# Fitting a minibinder to the phosphatase SixA

The starting design is a 77-residue minibinder that rests two helices, a loop and part of a third helix against a mostly helical face of its target, the phosphohistidine phosphatase SixA from Nitrospira sp.

Target: MDCLFFRHGIAVERDTWTGEERRRPLTHKGRARTRQSGKGLLALRLTPTHILSSPLTRARQTAVILQALLEEPIAIRMTAALEPEADPQAICALLNTVPPDAFVWCIGHEPHLSATAGLLLTGTSCHGFALKKAGACLIHVDHRMRPGTGRLDWWLTASQLRALA

Starting design: SVDEKEAEELADKLMELAEEKLEEGDPRLAMLLARISIALDIAFDPDDDKSEPFDFFGGFDSEEDIQKLAEYGESFV

The predicted pose of the binder on its target:
Amino acid sequence: MDCLFFRHGIAVERDTWTGEERRRPLTHKGRARTRQSGKGLLALRLTPTHILSSPLTRARQTAVILQALLEEPIAIRMTAALEPEADPQAICALLNTVPPDAFVWCIGHEPHLSATAGLLLTGTSCHGFALKKAGACLIHVDHRMRPGTGRLDWWLTASQLRALA
Amino acid sequence: SVDEKEAEELADKLMELAEEKLEEGDPRLAMLLARISIALDIAFDPDDDKSEPFDFFGGFDSEEDIQKLAEYGESFV
């Protein structure tokens, strides 16, 4: 299974947002930058079979933007397992229910995505991994999504992805 | 200008509608609404994507897809 972990794009700043935190949206520029990162993924010829997203507005909007770049409307599944406060093992358990030959795009948040990546790569959560907004990493797992079973294919910032587009 | 402000407001509404259609289980309409929203973002603040034309209708070739677009466009008028 190949898993791409994508951090949501630039959202409205918390100190200027007056609505519910779960509904804090992407900025106008954040939507444009997210599209550009997605074009970088397409330049790498990366097309998912499955899209999973946190249900939080900023992640959902990110997933919708990425889906809109595809020729085929691949369904987006919302899951609490990608929410900021979720246990990293929850998304691993969910991914174990997906076909083992799938290419899954997971849209979520920091520090949850880097904690999940650290768990897969090293067997424990570790300090020093960080995704930028609209940045991504690609991890391969041969069999089961378990601690320490992943291999890192790449880890790119949003600006690096945009440079590939 | 006034056209810029109207385009920004429309882009925001279209993105919100795309999220609603995704939640309703209509990913094709959600995809189209998102493409239009982002195209407005680019057209009125274009410093990142000036070099490429945007294909609104890539993957939307059937009469069913066109009919959905026509029905949805009427709801904006």

Binder Met15, Met31 and Ile38 supply nonpolar packing, while acidic side chains pair with target Lys29, Arg31, Lys39 and Arg60. All structures and binding outcomes here are predictions, untested by experiment.

Each design edits the running best binder, initially the starting design.

## Design 1

Q: Glutamate 8 touches target His28, glutamate 19 bonds with target Arg60 and Gln61, and aspartate 41 with target His28 and Arg31. What follows from changing glutamate 8 to serine, glutamate 19 to histidine and aspartate 41 to glutamate?

A: Computed binding goes down sharply, leaving no reliable pose. Disturbed salt bridges to the target's arginines are a plausible cause.

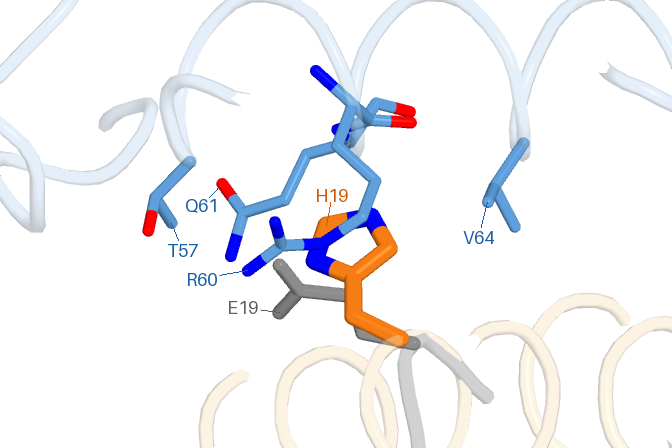
Glutamate 19 to histidine, overlaid on the earlier pose, with the old side chain gray, the new orange, and target residues including Arg60 and Gln61 blue. Only one of the repeated predictions is pictured each time, with dashes for its possible hydrogen bonds; the text counts only contacts that most of the models share.

## Design 2

Q: Glutamate 8 meets target His28, isoleucine 38 lies against target Arg35 and Ile65, and glycine 59 grazes target Glu71. What about glutamate 8 to glycine, isoleucine 38 to lysine and glycine 59 to lysine?

A: The trio is predicted to destabilize the complex greatly. Lysine 38 may bury charge beside a target arginine, and glycine may loosen the first helix.

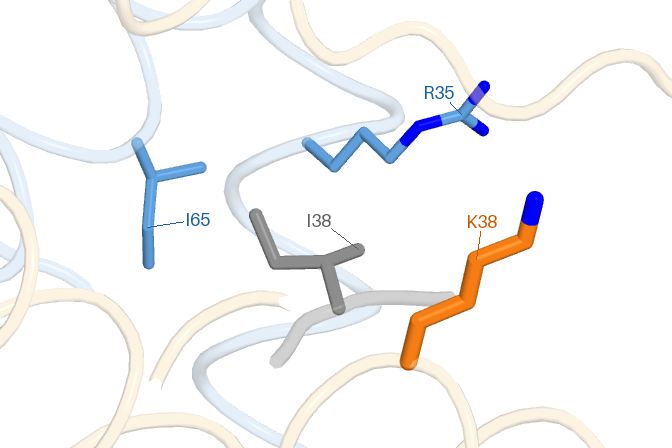
Isoleucine 38 to lysine, overlaid near target Arg35 and Ile65.

## Design 3

Q: Binder Arg28 touches target Pro73, binder Arg35 hydrogen-bonds to the backbone of target Ala68 and Leu70, and binder Asp41 engages target His28 and Arg31. How do arginine 28 to leucine, arginine 35 to valine and aspartate 41 to asparagine fare?

A: Computed binding goes far down. Valine's side chain cannot donate hydrogen bonds and asparagine cannot form a salt bridge, so either loss could contribute.

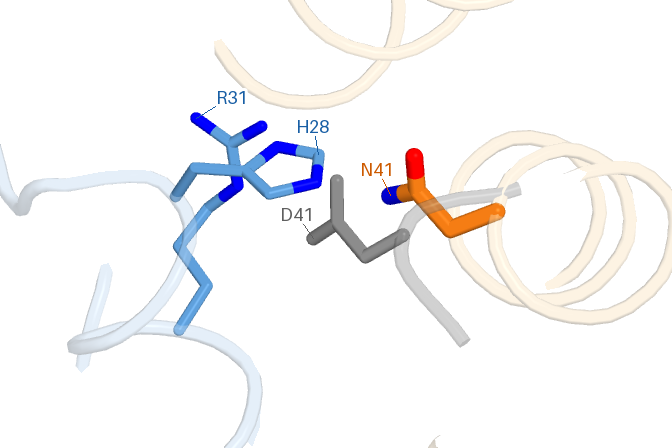
Aspartate 41 to asparagine, overlaid near target His28 and Arg31.

## Design 4

Q: Glutamate 8 rests on target His28, and the loop's aspartate 48 on target Gln36. What happens with glutamate 8 to leucine and aspartate 48 to phenylalanine?

A: Computed binding goes up sharply, and both edits enter the running best. Binder Leu8 keeps the histidine contact, while Phe48 spreads across target Ala32, Arg33 and Gln36. Added nonpolar packing probably outweighs the salt bridge lost between binder Glu52 and target Lys39.

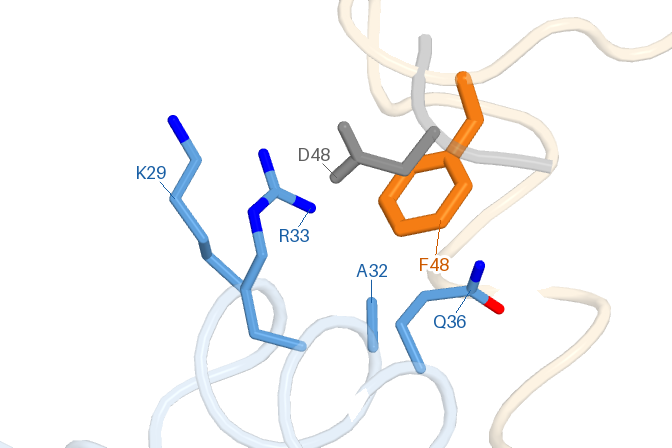
Aspartate 48 to phenylalanine beside target Ala32, Arg33 and Gln36.

## Design 5

Q: Binder Asp12, Glu19 and Arg28 now pair with target Arg31, Arg60 and Glu72, respectively. What comes of aspartate 12 to isoleucine, glutamate 19 to aspartate and arginine 28 to histidine?

A: They are predicted to destabilize the complex severely. Each pairing may suffer, since even aspartate, which keeps the charge, has less reach.

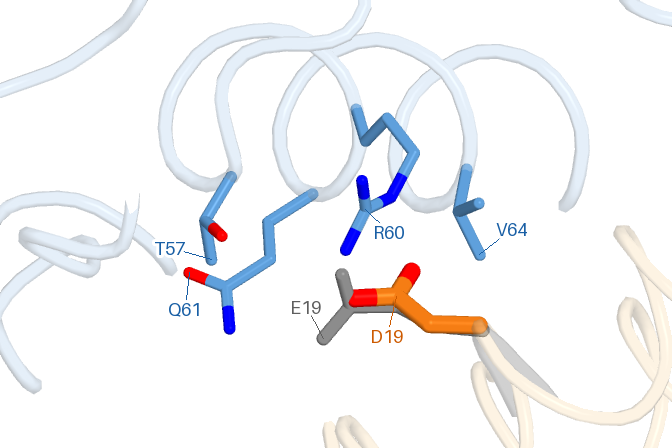
Glutamate 19 to aspartate beside target Arg60 and Gln61.

## Design 6

Q: Alanine 11 brushes target Arg31, while glutamate 19 and aspartate 47 pair with target Arg60 and Arg33. What about alanine 11 to tyrosine, glutamate 19 to lysine and aspartate 47 to asparagine?

A: Computed binding goes down steeply. Lysine probably repels target Arg60, and tyrosine may crowd the interface.

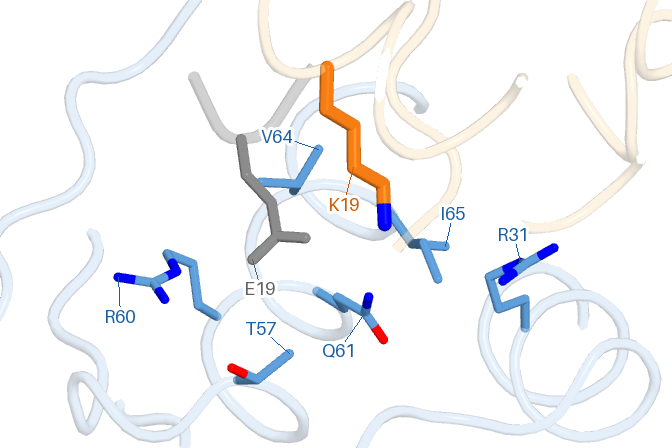
Glutamate 19 to lysine, overlaid near target Arg60 and Gln61.

## Design 7

Q: Leucine 8 touches target His28, aspartate 12 pairs with target Arg31, and methionine 15 nestles among target Arg31, Gln61 and Ile65. How do leucine 8 to glutamine, aspartate 12 to glutamine and methionine 15 to tyrosine fare?

A: Together they are predicted to destabilize the complex greatly. A charge pair is removed, and a rigid ring may not fit where flexible methionine does.

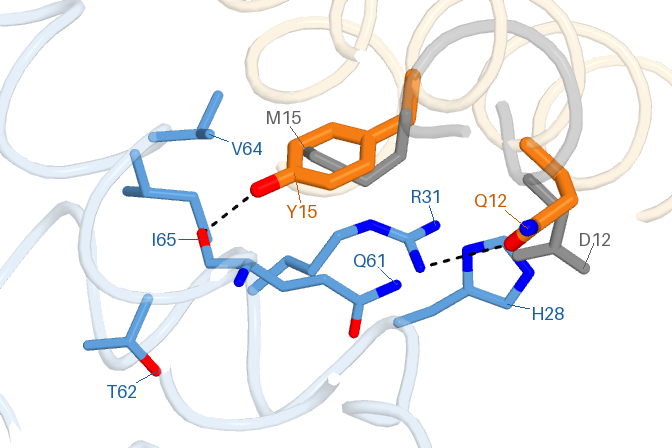
Methionine 15 to tyrosine and aspartate 12 to glutamine beside target Arg31, Gln61 and Ile65.

## Design 8

Q: Methionine 15 sits by target Ile65, glutamate 23 lacks a steady partner, and phenylalanine 48 covers target Ala32, Arg33 and Gln36. What follows methionine 15 to glutamate, glutamate 23 to serine and phenylalanine 48 to aspartate?

A: Computed binding goes far down, probably because charged groups replace nonpolar packing in both helix and loop.

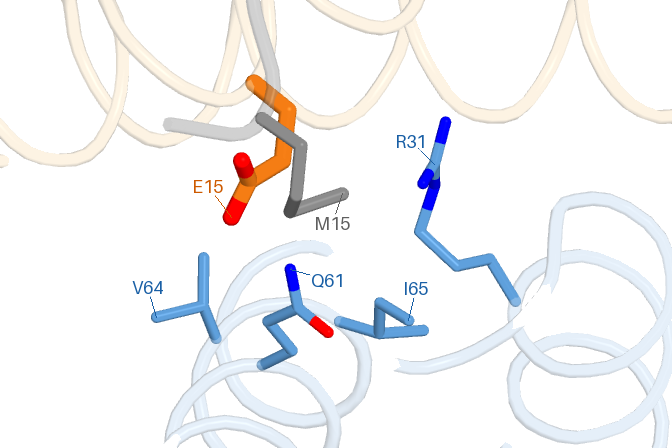
Methionine 15 to glutamate beside target Arg31, Gln61 and Ile65.

## Design 9

Q: Proline 27 leans on target Pro73, and phenylalanine 56 makes no lasting target contact. What do proline 27 to isoleucine and phenylalanine 56 to tryptophan do?

A: The pair is predicted to destabilize the complex strongly. Proline may shape the start of the second helix, though no dependable pose is available to check this.

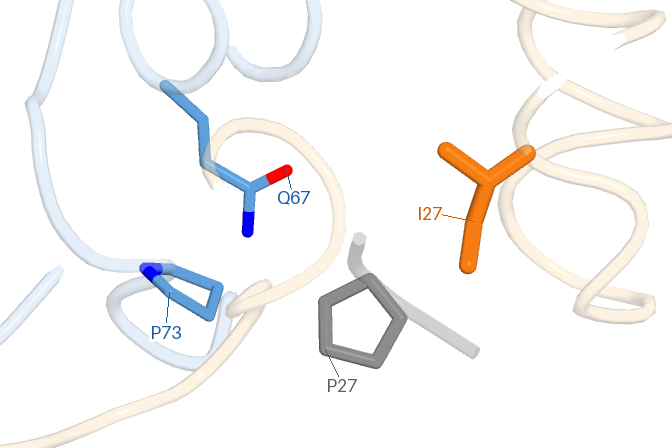
Proline 27 to isoleucine, overlaid near target Gln67 and Pro73.

## Design 10

Q: Leucine 22 touches target Ile76, while proline 53 and phenylalanine 56 lack steady target partners. What about leucine 22 to serine, proline 53 to alanine and phenylalanine 56 to tryptophan?

A: Computed binding goes up, and all three edits join the running best. Binder Ser22 only skims the target, but Trp56 settles against target Arg35 and Leu69, a plausible source of the gain. Its presence here suggests that losing proline hurts design 9.

Salt bridges also shift: binder Asp45 and Asp55 gain target Lys29 and Lys39, while binder Arg28 and Asp47 lose target Glu72 and Arg33.

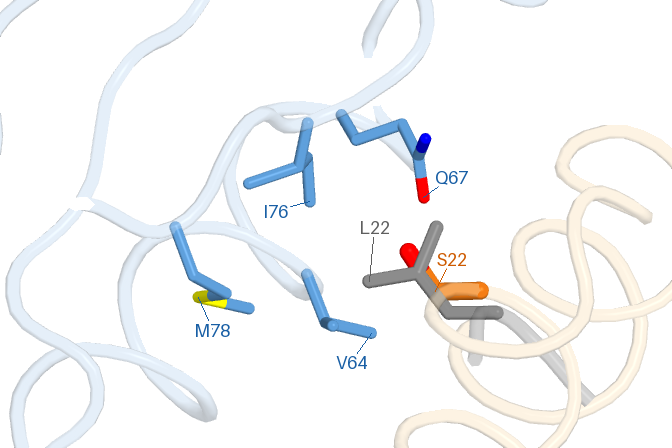
Leucine 22 to serine beside target Val64, Gln67 and Ile76.

## Design 11

Q: Glutamate 19 bonds with target Arg60 and Gln61, and binder Arg35 with the target backbone. What follows glutamate 19 to aspartate and arginine 35 to tyrosine?

A: Computed binding goes down heavily. Both sets of bonds probably depend on the original side chains' reach and shape.

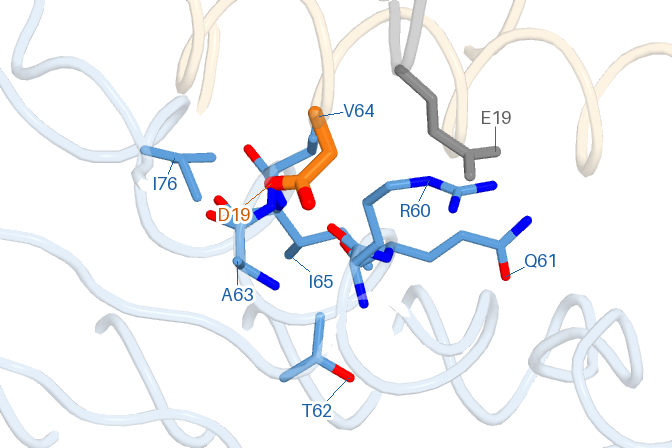
Glutamate 19 to aspartate, overlaid near target Arg60 and Gln61.

## Design 12

Q: Binder Arg35 holds the backbone of target Ala68 and Leu70, and glutamate 52 hydrogen-bonds with target Arg35 and Gln36. How do arginine 35 to isoleucine and glutamate 52 to lysine fare?

A: These edits are predicted to destabilize the complex severely. Isoleucine cannot replace arginine's hydrogen bonds, and lysine likely suits this positive surface poorly.

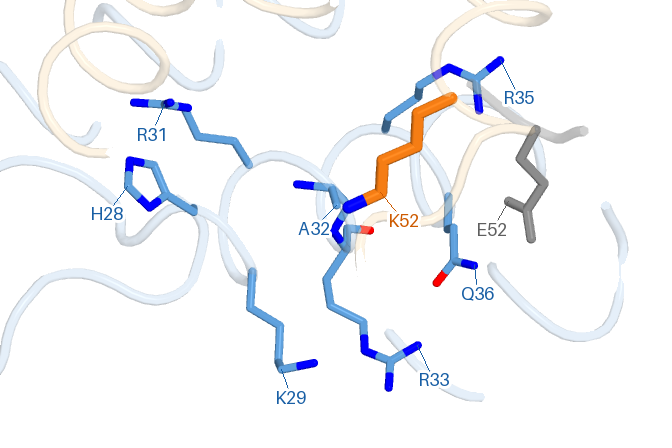
Glutamate 52 to lysine, overlaid near target Arg35 and Gln36.

## Design 13

Q: Glutamates 19 and 23 now both pair with target Arg60, and methionine 31 lies across target Gln67, Ala68, Glu72 and Pro73. What about glutamate 19 to tyrosine, glutamate 23 to isoleucine and methionine 31 to asparagine?

A: Computed binding goes down. Binder Tyr19 contacts target Arg60, Val64 and Met78, while Ile23 finds no steady partner. Binder Asn31 hydrogen-bonds to the backbone of target Gln67 but covers less of the target. Binder Glu16 takes over bonding to target Arg60 and Gln61, perhaps cushioning the loss.

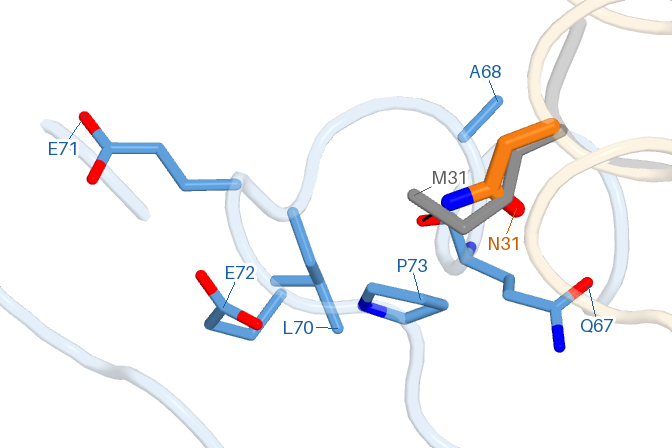
Methionine 31 to asparagine beside target Gln67, Ala68 and Pro73.

## Design 14

Q: Leucine 8 meets target His28, glutamate 23 target Arg60, and glutamate 52 target Arg35 and Gln36. What comes of leucine 8 to isoleucine, glutamate 23 to arginine and glutamate 52 to arginine?

A: Computed binding goes down sharply, plausibly because both new arginines face the target's own.

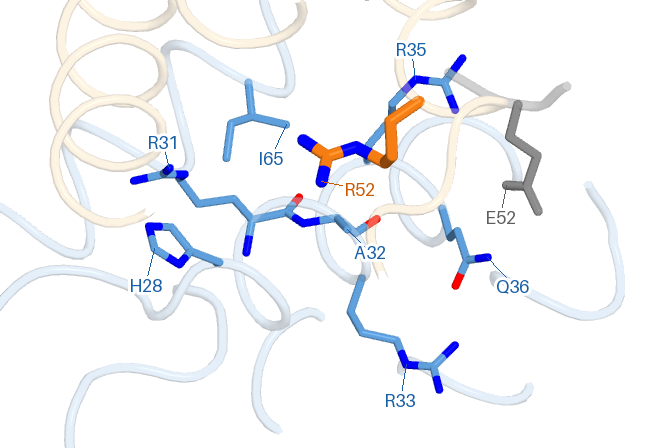
Glutamate 52 to arginine, overlaid near target Arg35 and Gln36.

## Design 15

Q: Binder Met31 and Arg35 engage the region around target Ala68, and aspartate 41 pairs with target Arg31. What happens with methionine 31 to isoleucine, arginine 35 to methionine and aspartate 41 to asparagine?

A: The combination is predicted to destabilize the complex greatly. Sizes change only modestly, so lost hydrogen bonds and charge are likely culprits.

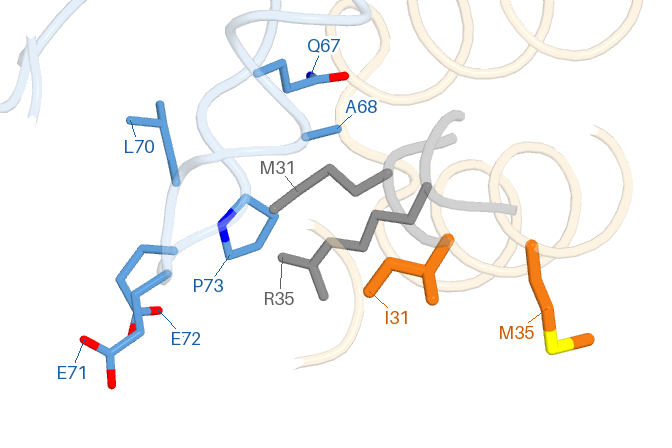
Methionine 31 to isoleucine and arginine 35 to methionine, overlaid near target Ala68, Leu70 and Pro73.

## Design 16

Q: Glutamate 19 bonds with target Arg60 and Gln61, and glutamate 52 with target Arg35 and Gln36. How do glutamate 19 to lysine and glutamate 52 to phenylalanine fare?

A: Computed binding goes far down. Charge reversal beside target Arg60 may compound the loss of a polar partner for target Gln36.

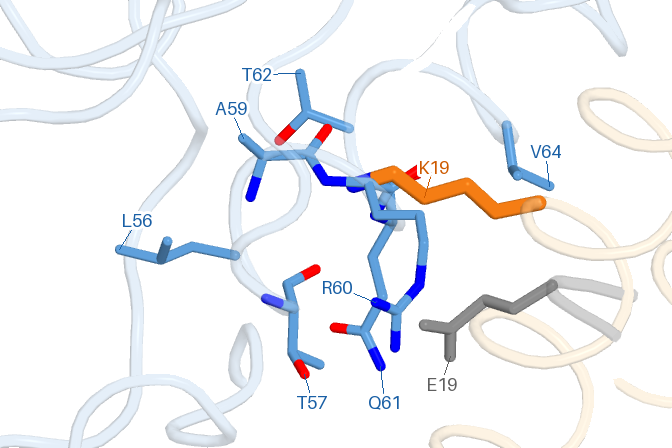
Glutamate 19 to lysine, overlaid near target Thr57, Arg60 and Gln61.

## What this target wants

The overall best is design 10, with computed binding far above the start. It carries glutamate 8 to leucine, leucine 22 to serine, aspartate 48 to phenylalanine, proline 53 to alanine and phenylalanine 56 to tryptophan.

Final design: SVDEKEALELADKLMELAEEKSEEGDPRLAMLLARISIALDIAFDPDFDKSEAFDWFGGFDSEEDIQKLAEYGESFV

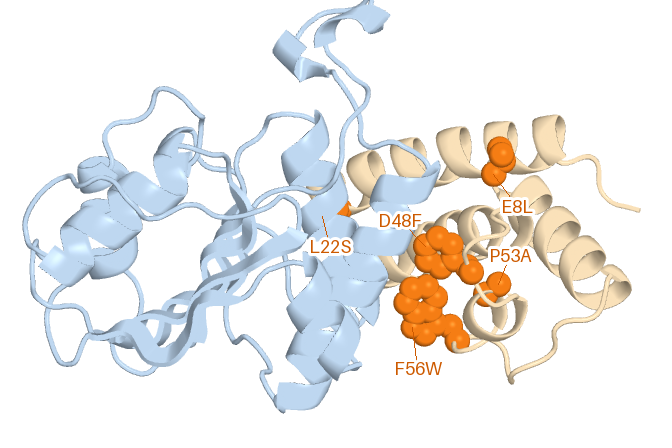
The final complex, with the target pale blue, the binder pale orange, and side chains that differ from the start as orange spheres.

Because the edits come in groups, preferences at single positions are inferences. The predictions favor binder acids facing the target's positive charges: Asp12 and Asp41 at target Arg31, Glu19 and Glu23 at target Arg60, Asp45 and Asp47 at target Lys29, and Glu52 and Asp55 around target Arg35, Gln36 and Lys39.

They also favor nonpolar packing from binder Leu8, Met15, Pro27, Met31 and Ile38, aromatic rings at loop positions 48 and 56, and binder Arg35 to hydrogen-bond with the target backbone. They disfavor designs that put positive charge at binder positions 19, 23, 38 or 52, shorten Glu19, make the methionine sites polar, or replace binder Arg35.